# Side-chain choices for a nanobody against a MarR family regulator

How does a nanobody cover a surface where small hydrophobic side chains sit among polar and charged ones? Burying the former pays, but taking the latter out of water costs energy unless they find new partners. That was the problem at this site on a MarR family winged helix-turn-helix transcriptional regulator from Eubacteriales. Both the structures and the effects on binding described here were model predictions, plausible perhaps, but never measured.

Target sequence: MNTENNATPSIRQAGRLIAYTSHQISRALDACIAAEVHPDLTGMRGLVLGHIVRTVQSGQPLYQRDLEECFRIRRSSVTAMLKAMESAGFITRTPVSQDARLKSLAPTVKGLACYESLERCIAAFERQLRDGVTQADLNALIKTLERLRQNAGTALQRQGAPAQGTNHKE

Starting nanobody: QVQLVESGGGLVQAGGSLRLSCVVSGSISRFGMVGWYRQAPGKQRELVAAIFPGDIKIYVDSVKGRFTISKDNAKKTVYLQMNSLKPEDTADYFCNLRAVYYPGDRVWGQGTQVTVSS

Numbering runs sequentially along each chain, with no antibody scheme. At the start, the binder's CDR2 lay against target V56, Q57, G59 and V109. Binder M33 met target L112, framework L47 met target V109, and two CDR3 arginines paired with target E116. Each variant was made from, and compared with, the best design so far, the incumbent.

## I58L

I58L was strongly disfavored by the calculation. In CDR2, I58 had packed against target V109, but with leucine there was no reliable pose. The two residues are isomers, so the likely issue was shape: moving the branch one carbon outward may have spoiled the fit.

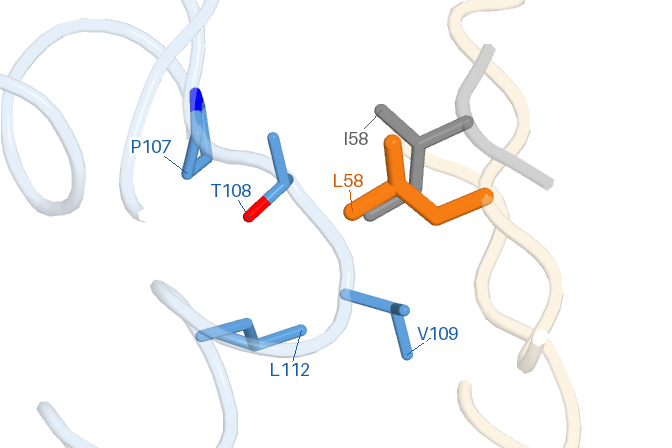
I58L near target P107, T108, V109 and L112, with the old side chain gray, the new one orange and target residues blue. Here and below, any dashes link polar atoms that lie close in one sampled model; the text goes by what most predictions agree on, which may be fewer bonds.

## M33T+Y59V+R98V

The predicted effect of M33T+Y59V+R98V was negative. In CDR1, M33 had rested on target L112, whereas the shorter threonine only grazed target Q57. In CDR3, valine gave up the salt bridge from R98 to target E116. Binder position 59 brushed target V109 either way. The pose shifted, and either lost interaction could have contributed.

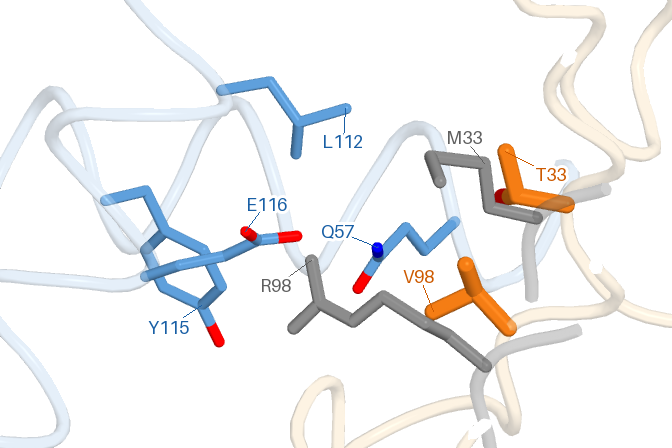
R98V and M33T with target Q57, L112, Y115 and E116.

## F52Y+Y59G

F52Y+Y59G was predicted to be highly deleterious. Binder F52 had packed on target V56 and Q57, while Y59 had hardly reached the target; the variant could not be placed confidently. A buried hydroxyl might have been costly, or glycine might have loosened CDR2.

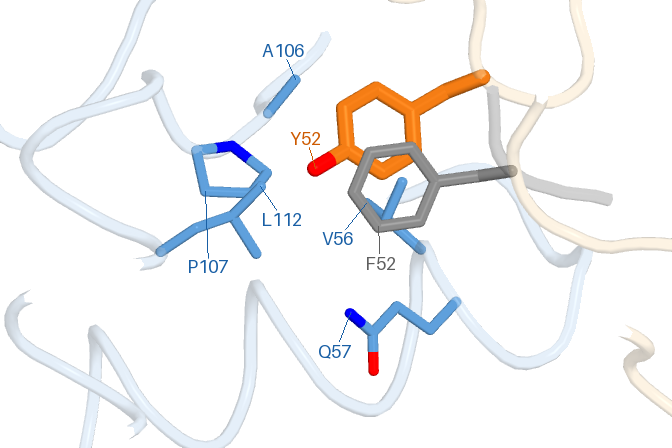
F52Y beside target V56, Q57, A106, P107 and L112.

## F52N+P53H+R98S

The calculation heavily disfavored F52N+P53H+R98S. These substitutions replaced the binder's ring against target V56 and Q57, its proline against target Q57 and G59, and an arginine paired with target E116. No dependable pose remained, and the blame could not be divided.

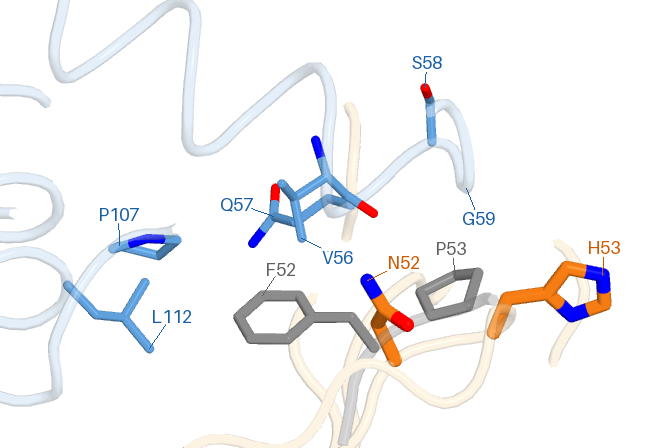
F52N and P53H, overlaid on the earlier design's pose, with target V56, Q57, G59 and L112.

## R98K

R98K was predicted to be beneficial and became the incumbent. The salt bridge to target E116 gave way to glancing contacts with target Q57 and E116, so the contacts did not explain the gain. Perhaps lysine's smaller head group was easier to accommodate while keeping a positive charge nearby.

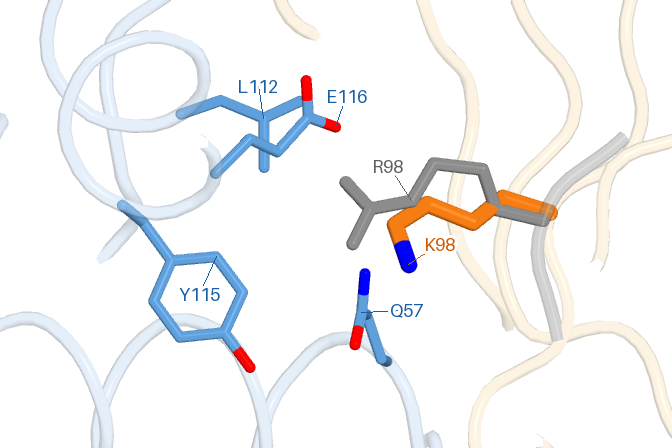
R98K among target Q57, L112, Y115 and E116.

## P53V

For P53V, the predicted effect was negative. Binder P53 had sat against target Q57 and G59, whereas valine only skimmed target residues 56 to 59. Its branched side chain apparently fitted less closely where that helix ran into a loop.

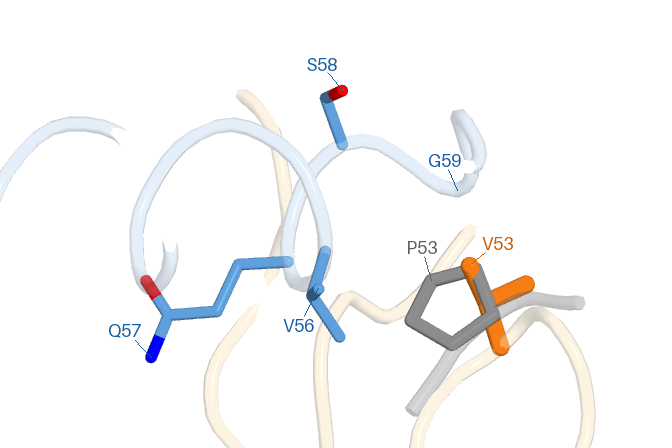
P53V alongside target V56, Q57, S58 and G59.

## I56Y

I56Y was sharply disfavored by the calculation. The CDR2 isoleucine had contacted target V56, and with tyrosine the complex had no convincing arrangement. A long, rigid phenol was plausibly too bulky for this spot.

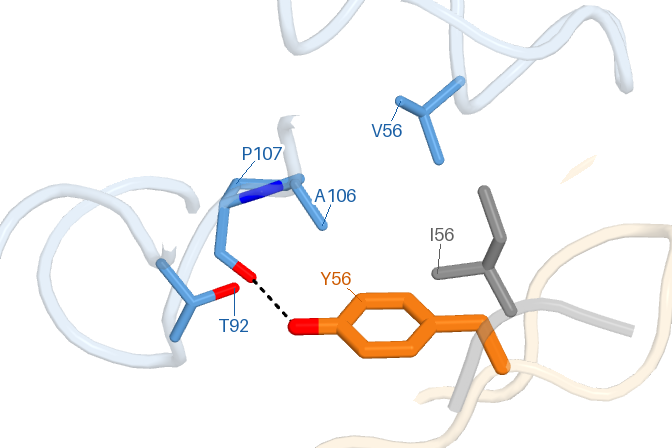
I56Y near target V56, T92, A106 and P107.

## P103V+G104F

P103V+G104F was predicted to be deleterious. Neither CDR3 position had been in steady contact before. Now V103 brushed target Y115 and E116, F104 leaned on target R120, and binder F52 reached target P107. The added contacts did not account for the outcome; replacing proline and glycine together may have disturbed the loop's preferred backbone.

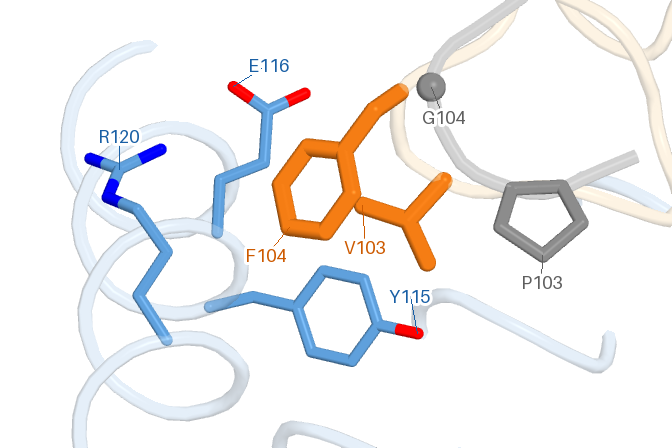
P103V and G104F with target Y115, E116 and R120, the old binder overlaid on the new pose.

## F52D+P53G

The predicted effect of F52D+P53G was strongly negative. Both original CDR2 residues had packed around target Q57, and their replacement left no trustworthy pose. Aspartate brought a charge to a largely nonpolar contact, and glycine removed backbone restraint; either could have hurt.

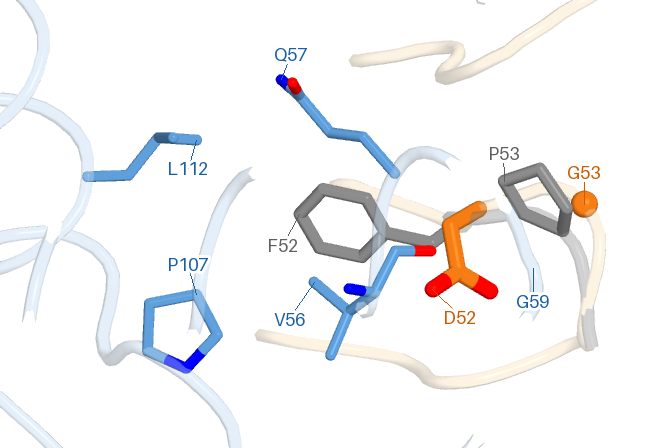
F52D and P53G, superposed on the earlier design's pose, with target V56, Q57, G59 and P107.

## F52L

Even alone, F52L was strongly disfavored. The binder's packing on target V56 and Q57 gave way to an uncertain pose. Since leucine is also hydrophobic, this suggested that the size and flat face of phenylalanine mattered, consistent with the earlier variants that replaced it.

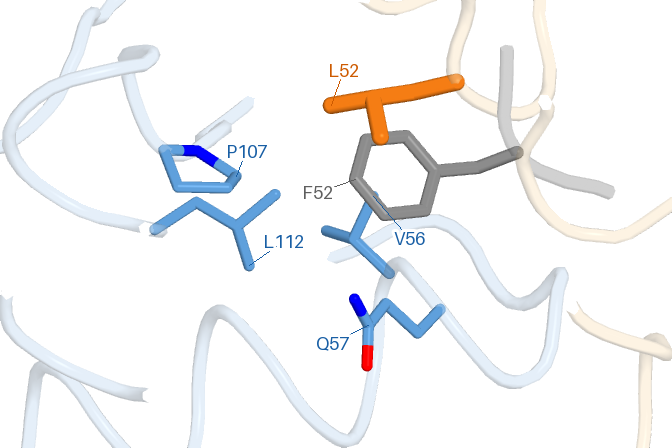
F52L facing target V56, Q57, P107 and L112.

## R106T

R106T was predicted to be neutral, so the incumbent stayed. The CDR3 arginine had formed a salt bridge with target E116; threonine made no lasting contact, while binder F52 gained one with target P107. The ion pair seemed dispensable, perhaps because target R120, close by in the starting model, offset its attraction.

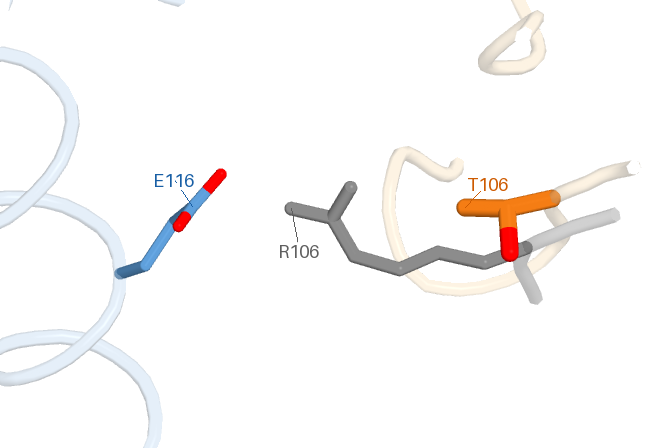
R106T and target E116.

## G32F+I56V+K98Q

G32F+I56V+K98Q was neither favored nor disfavored, and was not kept. In CDR1, F32 packed on target Q57, which glycine had only grazed. The binder's new valine retained the contact with target V56, and Q98 brushed target Q57 and E116 as lysine had. Each substitution may have been harmless, or gains and losses may have cancelled.

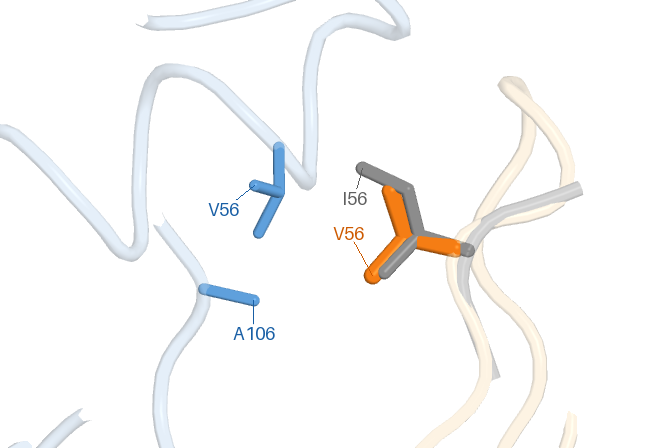
I56V next to target V56 and A106.

## G32S+P53L+V100F

The calculation strongly disfavored G32S+P53L+V100F. Binder G32 and V100 had lightly touched target Q57, and P53 had packed against it. No credible pose was found afterward. Enlarging all three may have crowded that glutamine, though none was tested separately.

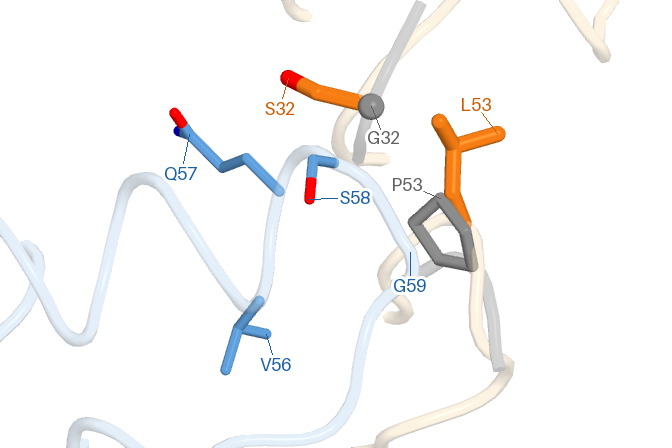
P53L and G32S around target V56, Q57, S58 and G59.

## P53R+G54N+P103V

P53R+G54N+P103V was favored by the calculation and became the incumbent. Binder R53 lay against target S58 and G59, where proline had met Q57 and G59. Binder G54 had made no steady contact, but N54 packed on target V56, G59 and Q60, formed a backbone-to-backbone hydrogen bond with V56, and hydrogen-bonded to the backbone of Q60. Previously out of contact, binder position 103 now met target E116 and E119. Binder F52 also reached target P107, and I56 moved from target V56 to A106.

Satisfying exposed backbone groups at the end of a helix was an appealing explanation, but no variant isolated any of these substitutions in its favor.

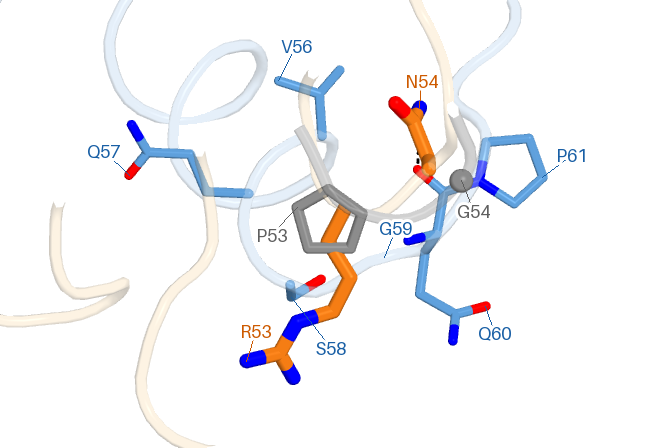
P53R and G54N along target V56, Q57, S58, G59, Q60 and P61.

## G32Q+K98Q

G32Q+K98Q had a large negative predicted effect. In the new incumbent, binder K98 hydrogen-bonded to target Q57 and packed on E116, while G32 grazed Q57. The variant lacked a reliable pose. Because K98Q had appeared in a neutral variant earlier, either G32Q was responsible, or the lysine mattered more in this setting.

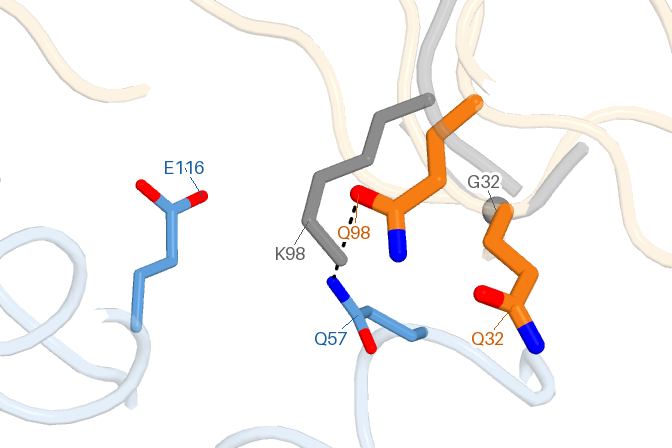
K98Q and G32Q with target Q57 and E116.

## F31Y+Y101R

F31Y+Y101R was predicted to be beneficial and was carried forward. Position 31 in CDR1 had no steady target contact before or after. In CDR3, Y101 had brushed target R54, while arginine made no persistent contact. Binder K98 and V100 also lost their packing on target E116 and Q57, respectively. The contacts left this gain unexplained.

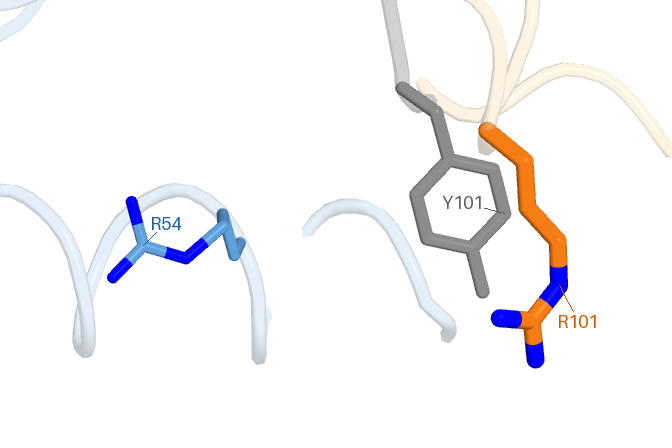
Y101R and target R54.

## What this target wants from a binder

The best design carried F31Y+P53R+G54N+R98K+Y101R+P103V. It had a confidently modelled interface and was strongly favored over the start.

Final nanobody: QVQLVESGGGLVQAGGSLRLSCVVSGSISRYGMVGWYRQAPGKQRELVAAIFRNDIKIYVDSVKGRFTISKDNAKKTVYLQMNSLKPEDTADYFCNLKAVRYVGDRVWGQGTQVTVSS

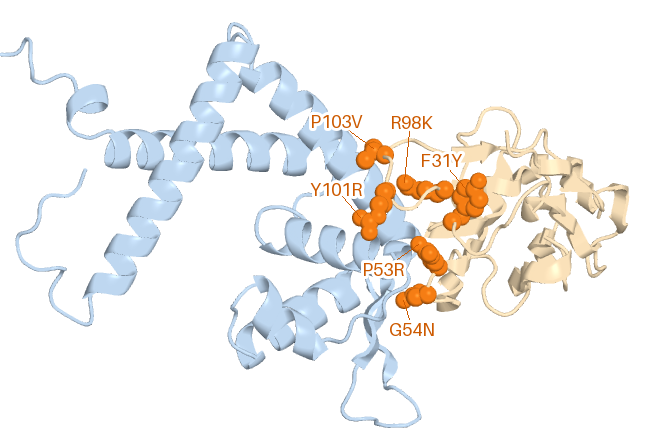
The final complex, with the target pale blue, the binder pale orange and side chains that differ from the start as orange spheres.

The predictions favored a closely fitted hydrophobic patch, supplied mostly by CDR2. They favored phenylalanine at binder position 52, against target V56, Q57, P107 and L112, and isoleucine at 58, against target V109. Binder L47 and V60 also covered that valine, and M33 covered target L112, though none of these was tested alone. Position 56, finally against target A106, appeared to suit a compact aliphatic residue.

Beside that patch, the favored design placed R53 and N54 along the target's helix end and loop, with N54 hydrogen-bonding to the backbone. Salt bridges to target E116 seemed less important: the one from binder R106 remained but had earlier been removed at no predicted cost, and lysine was preferred to arginine at 98.

The clearest things to avoid, by these predictions, were leucine at binder 52 or 58, tyrosine at 56 and valine at 53. Extra contacts alone were no assurance of better predicted binding.